# A minibinder on the hydrophobic face of dipeptidase E

The surface this binder covers is largely hydrophobic, with an exposed strand edge and a loop rich in aromatic side chains. It belongs to peptidase S51 dipeptidase E from Candidatus Levybacteria, and the sequence may represent just one domain. The structures and binding effects described here are all computed and would need confirming by experiment.

Target sequence: MVTAENISLATAGILYYERYGKFKNKKGLGLVDFELRPHLNSKWFPKVRLPYLKKLAEKIPYSFYAIDDNTAIQVVNNKASVVSEGEWKKFN

Starting binder, 87 residues: GKVSEVKVSKEDVKRLLKDREPLIYDFKSKNKTGRIIAVKIDDRTIVFLAEINGTKIVIRPLPPKKLKDKNVDEVLEAIRKVRKLLN

Predicted starting complex, target first:
């Protein structure tokens, strides 16, 4: 069974860090080599803005994409490309 | 071959929403095989991860809204939209 903690580094590692202040991340599906911070600029997640994300990036050793709700990431042959009608930024 | 319809039960979606059990759906379309994974990671966040033949991955969050057991049809529609991105 796949759980949120066992999904690849794309999502659970950053959200776990934000909740618990430490990294506890198992390599889940191993599909990507980056983390994901969704809901960039969302009114429901007011802290997910560039100032916070810059500080987060100083503490997170992995690459991560901050994406808004109009952004998707395609990975083909281990190469990520962003398909977006909104805003995004890669950190690290 | 024909594109198979996404056949995800409402009960699978209820388990995702209520129990935070990840939804995993394997499918076959033409000469492609694929997998859609939906994970509810907090009360307003579902992230979709979808794979075709192990070589194409699309990652997309559902736009945030408060997600409760009654939002089953909205999640089903989001799954159908993710499936379309795997063309």
């Amino acid at each position: 069974m796949v759980t949120a903690e066992n999904i690849s580094l794309a999502t659970a590692g950053i959200l776990y860090y934000e909740r618990y202040g430490k990294f506890k991340n198992k390599k889940g599906l191993g599909l990507v080599d980056f983390e994901l911070r969704p809901h960039l600029n969302s009114k429901w997640f007011p802290k997910v803005r560039l100032p916070y994300l810059k500080k987060l990036a100083e503490k997170i050793p992995y690459s991560f994409y901050a994406i808004d709700d109009n952004t998707a990431i395609q990975v083909v042959n281990n190469k990520a490309s962003v398909v977006s009608e909104g805003e995004w930024k890669k950190f690290n | 071959g024909k594109v198979s319809e996404v056949k995800v039960s409402k009960e699978d979606v209820k388990r995702l929403l209520k129990d935070r059990e990840p939804l995993i759906y394997d499918f076959k379309s033409k000469n492609k095989t694929g997998r859609i994974i939906a994970v509810k990671i907090d009360d307003r966040t579902i992230v979709f991860l979808a794979e075709i033949n192990g070589t194409k991955i699309v990652i997309r969050p559902l736009p945030p809204k408060k997600l409760k057991d009654k939002n089953v049809d909205e999640v089903l529609e989001a799954i159908r939209k993710v499936r379309k991105l795997l063309n």

The binder's fourth strand pairs with the target through backbone hydrogen bonds, Ile57 to target Val75 and Ile59 to target Ile73. It then runs toward target Pro38, Asp69 and the aromatic group of His39, Trp44 and Phe45. Each candidate is compared with the baseline, the best design so far, and all changes are in the binder.

## The fourth strand and its neighbours

Where p.Arg44Asn and p.Ile57Met are made, predicted affinity is roughly preserved. Asn44 keeps the contact with target Phe45 but not Trp44. Met57 lies against target Gln74, giving up the Leu31 contact and the Val75 hydrogen bond. These losses appear tolerable, but the starting design remains the baseline.

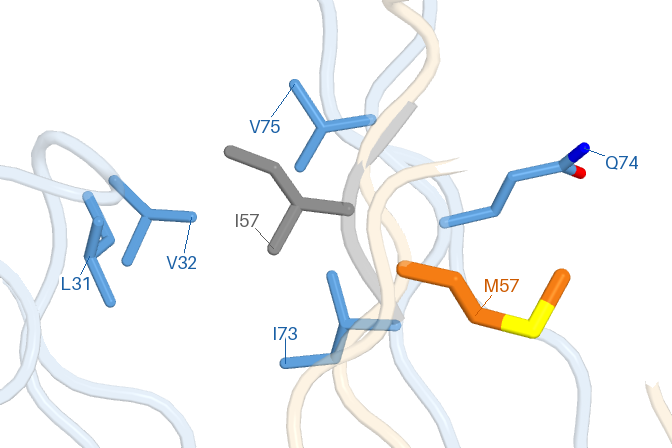
The p.Ile57Met site near target Leu31, Gln74 and Val75, with the old side chain gray, the new one orange and target residues blue. Only one of the repeated predictions is pictured each time, with dashes for its possible hydrogen bonds; the description keeps to bonds found in a majority of the models.

Following p.Leu62Ile, the complex shows impaired binding in the model. Leu62 only grazes target His39, and the candidate cannot be placed reliably, so the contacts offer no explanation.

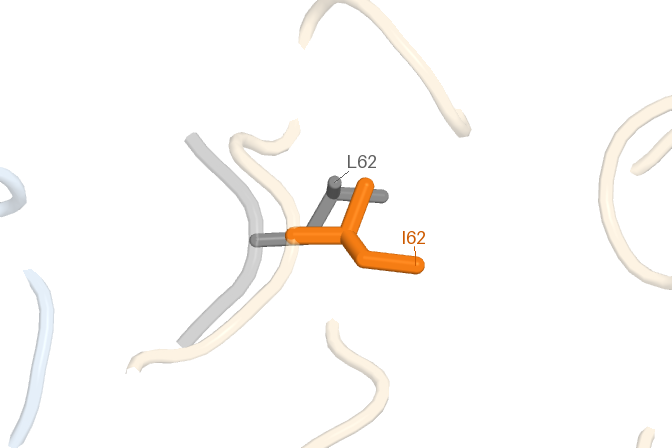
The p.Leu62Ile site, with no target residue close enough to draw.

The predicted verdict on p.Ile57Val with p.Leu62Phe is steady binding, and the baseline stands. Valine retains the branched, hydrophobic character of Ile57, which may suit target Leu31. The pose is uncertain, however, so neither new side chain can be assigned contacts.

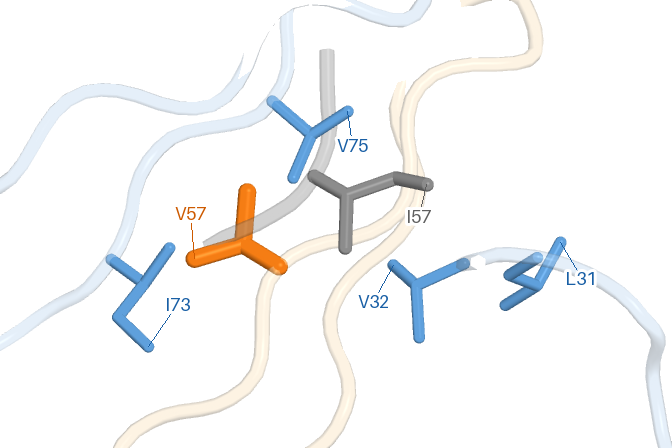
The p.Ile57Val variant laid onto the earlier pose, near target Leu31, Val32, Ile73 and Val75.

Where p.Lys56Glu and p.Ile57Phe are made, predicted affinity slips. One reverses a charge near target Gln74 and Val76, and the other introduces a rigid ring where isoleucine meets target Leu31. Either could disturb the strand pairing, and no dependable pose emerges.

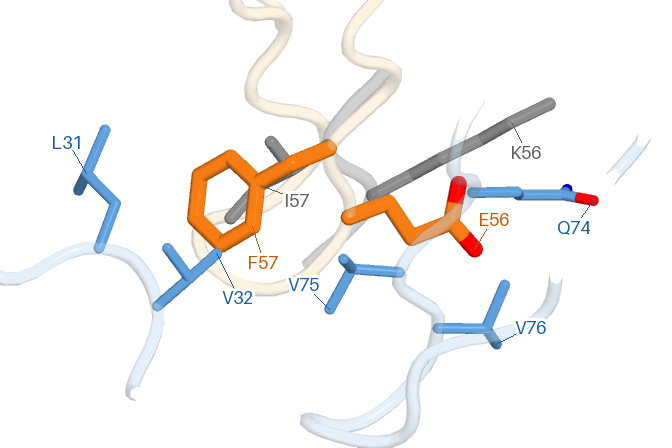
The p.Lys56Glu and p.Ile57Phe sites near target Leu31, Gln74, Val75 and Val76.

Following p.Thr45Leu and p.Pro64Asn, modelled binding weakens and the pose is unresolved. Leucine cannot reproduce the side-chain hydrogen bonding that threonine offers target His39. Asparagine replaces a proline nestled among target His39, Trp44, Phe45 and Asp69. Both are plausible causes.

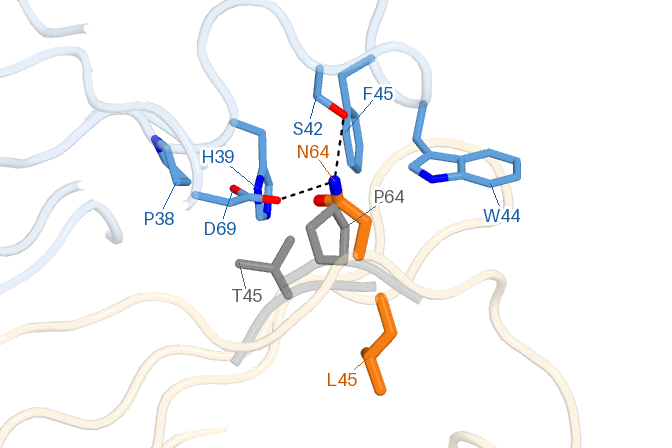
The p.Thr45Leu and p.Pro64Asn sites near target His39, Trp44, Phe45 and Asp69.

For p.Tyr25Lys with p.Pro61Ala, the verdict is improved predicted binding, and both are carried forward. Position 25 has no lasting target contact before or after. Ala61 keeps target Pro38 while releasing Ile67. Nearby, binder Arg60 gains a hydrogen bond to the target Asp69 backbone and a contact with Ala72, while binder Lys56 settles against target Gln74. Removing proline may let the strand sit more comfortably, though neither change is tested alone.

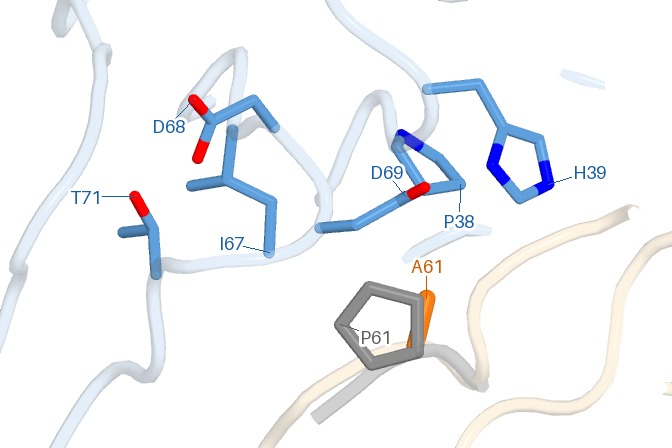
The p.Pro61Ala site near target Pro38, Ile67 and Asp69.

Where p.Lys56Tyr is made, predicted affinity falls sharply. Lys56 now rests across target Gln74 and Val76, and a stiff ring may fit there less well than a flexible chain. The candidate's placement is too uncertain to confirm this.

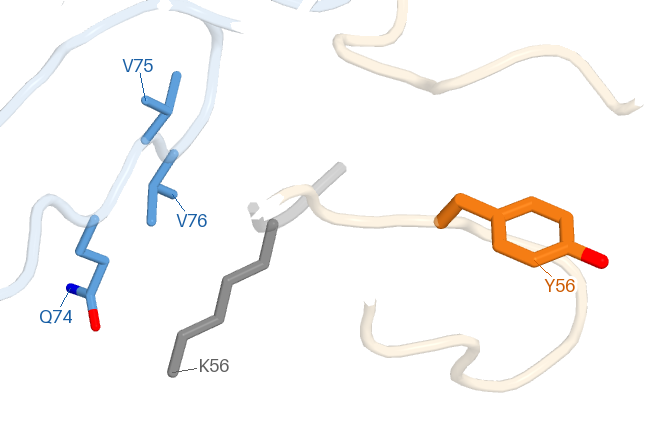
The p.Lys56Tyr variant laid onto the earlier pose, near target Gln74, Val75 and Val76.

Following p.Asp42Lys and p.Val58Asp, modelled binding is severely impaired, with no reliable pose. Both original residues make only glancing contact, Asp42 with target Phe45 and Val58 with the target strand. Aspartate is a poor strand former and might weaken the pairing, but the charge reversal could also contribute.

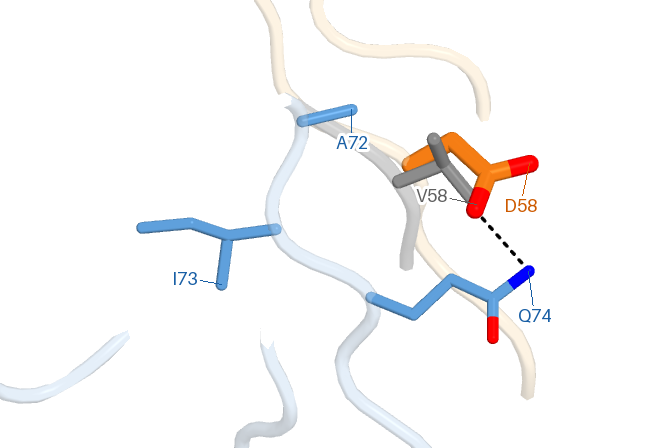
The p.Val58Asp site near target Ala72, Ile73 and Gln74.

The predicted verdict on p.Thr45Asn with p.Ile59Ala is much worse binding. Alanine removes most of the side chain covering target Val32 and Phe34, while asparagine alters the hydrogen-bonding partner of target His39. Lost burial is a reasonable suspect, but the pose is doubtful and the effects are inseparable.

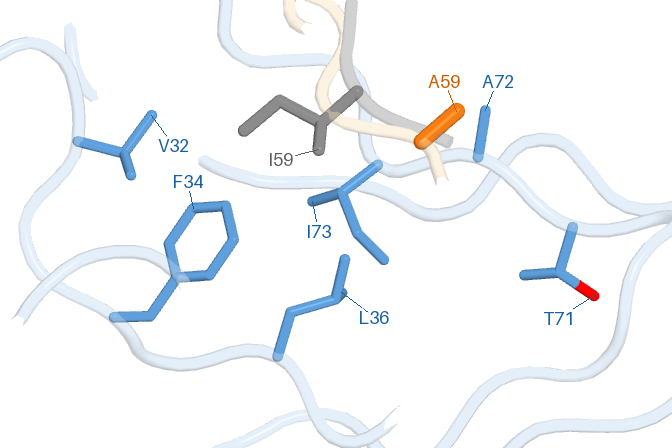
The p.Ile59Ala site near target Val32, Phe34, Leu36 and Ile73.

Where p.Thr55Leu and p.Ala61Leu are made, predicted affinity drops. Thr55 merely brushes the end of the target strand, whereas Ala61 sits against target Pro38. Leucine might crowd that spot, although there is no trustworthy pose to check.

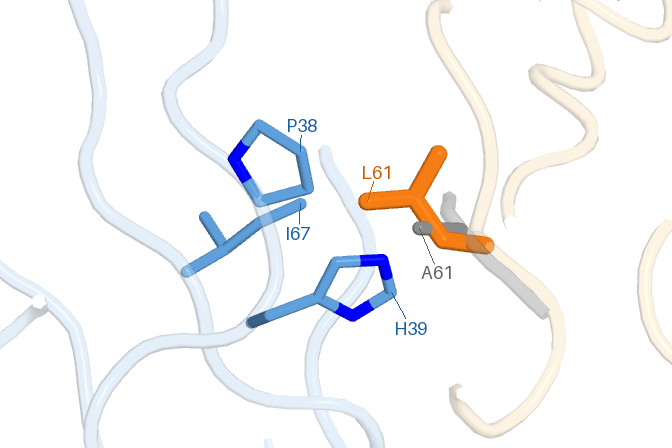
The p.Ala61Leu site near target Pro38, His39 and Ile67.

## The target's N terminus and aromatic loop

Following p.Pro22Lys, the complex shows far weaker predicted binding and no settled arrangement. Pro22 lies against target Val2, Thr3 and Ile7. Its compact, nonpolar ring probably suits this patch better than a long, charged chain.

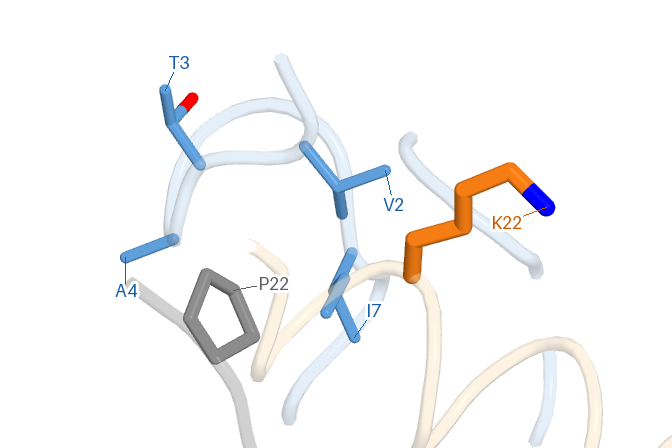
The p.Pro22Lys variant laid onto the earlier pose, near target Val2, Thr3 and Ile7.

For p.Val6Ile with p.Pro63Met, the verdict is greatly improved predicted binding, and this becomes the baseline. Position 6 stays clear of the target. Pro63 meets only target Asp69, but Met63 reaches His39, Trp44 and Phe45 and hydrogen-bonds to Asp69 through its backbone. Methionine's pliable, sulfur-containing chain fits well against aromatic rings, making it the likelier contributor, though it is not isolated.

Binder Pro64 relinquishes target His39 and Trp44 in the process. Farther away, binder Val47 and Leu85 gain target Thr11 and Val83 respectively, while binder Ile41 loses target Leu15.

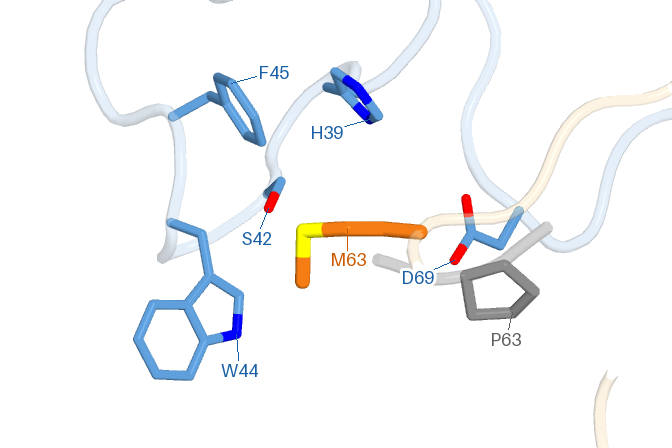
The p.Pro63Met site near target His39, Trp44, Phe45 and Asp69.

## The central hydrophobic patch and its margins

Where p.Ile59Met is made, predicted affinity falls steeply. Met59 keeps target Val32, Phe34 and the Ile73 hydrogen bond, and adds Leu36, while binder Ile57 loses target Val32. The contacts hardly explain so large a penalty. Isoleucine's branched shape may support the strand in a way that neither methionine nor alanine does.

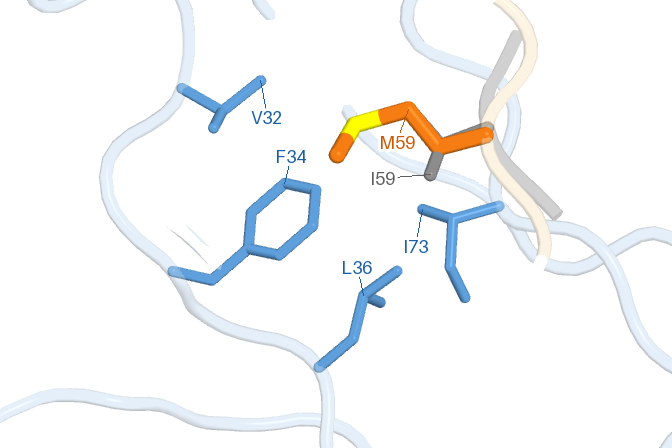
The p.Ile59Met site near target Val32, Phe34, Leu36 and Ile73.

Following p.Glu51Asp and p.Lys81Met, modelled binding is impaired. Position 51 skims target Leu31 either way, Met81 loses lysine's faint contact with target Asn70, and binder Ile59 gains target Leu36. These small shifts leave the decline unexplained.

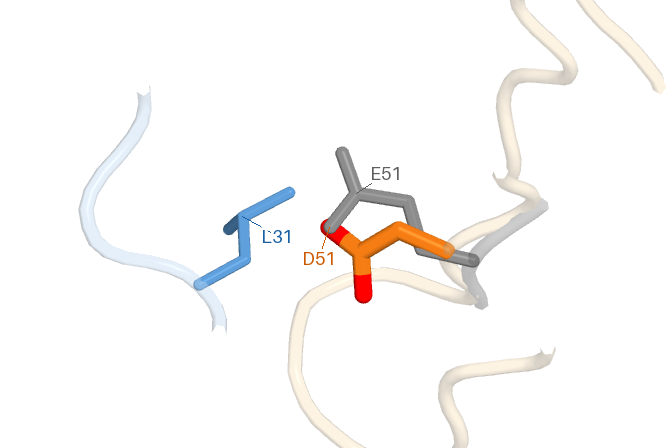
The p.Glu51Asp site near target Leu31.

The predicted verdict on p.Val58Phe is much worse binding. Previously peripheral, position 58 now contacts target Leu36 and hydrogen-bonds to the Ile73 backbone, a role associated with binder Ile59. This suggests the strand shifts to bury the ring. Binder Lys65 gains target Trp44, but binder Ile57 loses target Val32, Arg60 loses target Ala72, and Arg44 loses a backbone hydrogen bond to target His39.

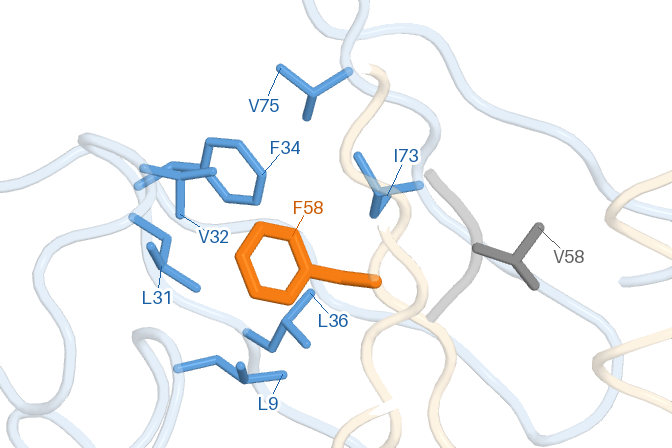
The p.Val58Phe site with the old binder laid onto the new pose, near target Phe34, Leu36 and Ile73.

## The target's first helix and the binder's loops

Where p.Val39Thr is made, predicted affinity drops markedly. Val39 contacts target Ala4 and Ile7, whereas Thr39 meets Ser8 instead. Binder Val47 loses target Thr11, although Ile41 regains target Leu15. The two side chains are similar in shape, so the hydroxyl is probably unwelcome against this nonpolar helix face.

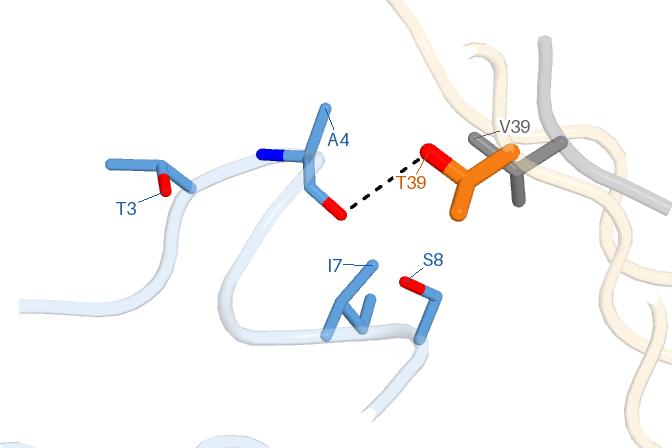
The p.Val39Thr site near target Ala4, Ile7 and Ser8.

Following p.Pro64Ile, the complex shows improved predicted binding, and the change is kept. With Met63 occupying the aromatic loop, neither residue at 64 touches the target consistently. Binder Ile41 recovers target Leu15 and Thr45 gains target Pro38, while Arg44 gives up its backbone hydrogen bond to target His39. The benefit seems indirect, perhaps from a less constrained binder loop.

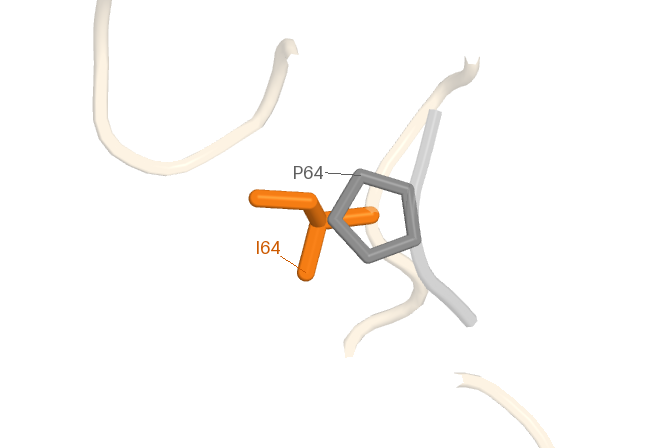
The p.Pro64Ile site, with no target residue close enough to draw.

For p.Lys56Pro with p.Met63Lys, the verdict is far worse predicted binding, without a credible pose. Proline removes a backbone hydrogen-bond donor from the pairing strand and replaces the lysine lying on target Val76. Lys63 puts a charge where methionine fits among the target's rings. Either could be costly.

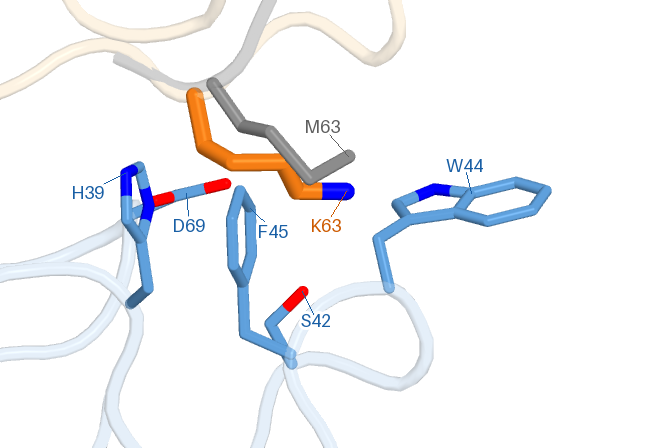
The p.Met63Lys site near target His39, Trp44, Phe45 and Asp69.

Where p.Arg44Glu and p.Ala61Leu are made, predicted affinity declines sharply. Glu44 retains target Phe45, and Leu61 presses against target Leu36, Pro38 and Ile67, much more contact than alanine makes. Binder Lys65 gains target Trp44, but Ile41 and Leu85 lose target Leu15 and Val83. Leucine may be wedging the surfaces apart, though both candidates containing it carry another change.

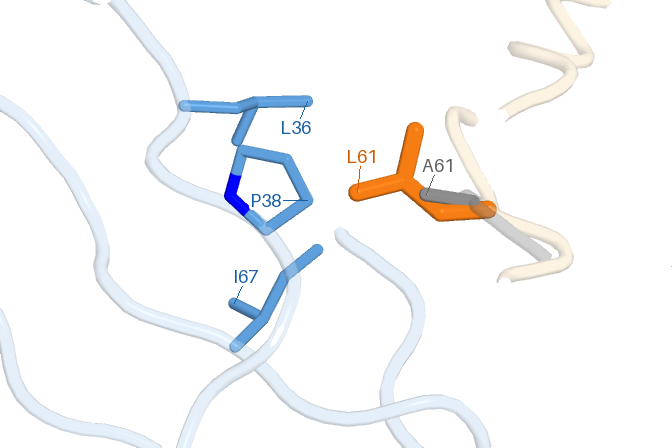
The p.Ala61Leu site near target Leu36, Pro38 and Ile67.

## What this surface asks of a binder

The best design carries p.Val6Ile, p.Tyr25Lys, p.Pro61Ala, p.Pro63Met and p.Pro64Ile. Its interface is modelled with confidence, and its predicted binding is far better than the starting design's.

Final binder: GKVSEIKVSKEDVKRLLKDREPLIKDFKSKNKTGRIIAVKIDDRTIVFLAEINGTKIVIRALMIKKLKDKNVDEVLEAIRKVRKLLN

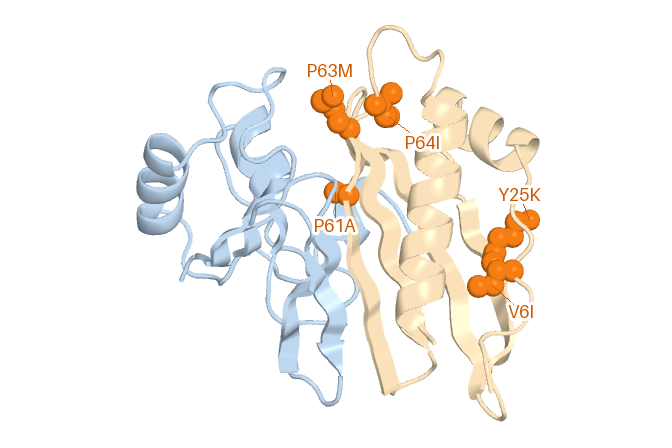
The whole final complex, with the target pale blue, the binder pale orange and side chains that differ from the start as orange spheres.

The predictions favor a binder strand paired with target Ile73 and Val75. Binder Ile59 covers target Val32, Phe34 and Leu36, flanked by a modest valine at 58. Position 57 appears to accept other aliphatic residues, while 56 does best as lysine.

At the strand's end, they favor a small residue at binder 61, leucine over isoleucine at 62, and a flexible hydrophobic side chain at 63 for target His39, Trp44 and Phe45. With methionine there, isoleucine is preferred to proline at 64. Binder Arg60 and Thr45 supply hydrogen bonds to target Asp69 and His39. The target's N-terminal region calls for compact nonpolar partners, such as binder Pro22 and Val39.

The changes to avoid are polar or charged groups on these hydrophobic patches, and bulky or strand-breaking residues along the paired edge. Extra local contact is a poor guide here, since larger side chains at binder 58 and 61 touch more of the target in candidates predicted to bind much less well.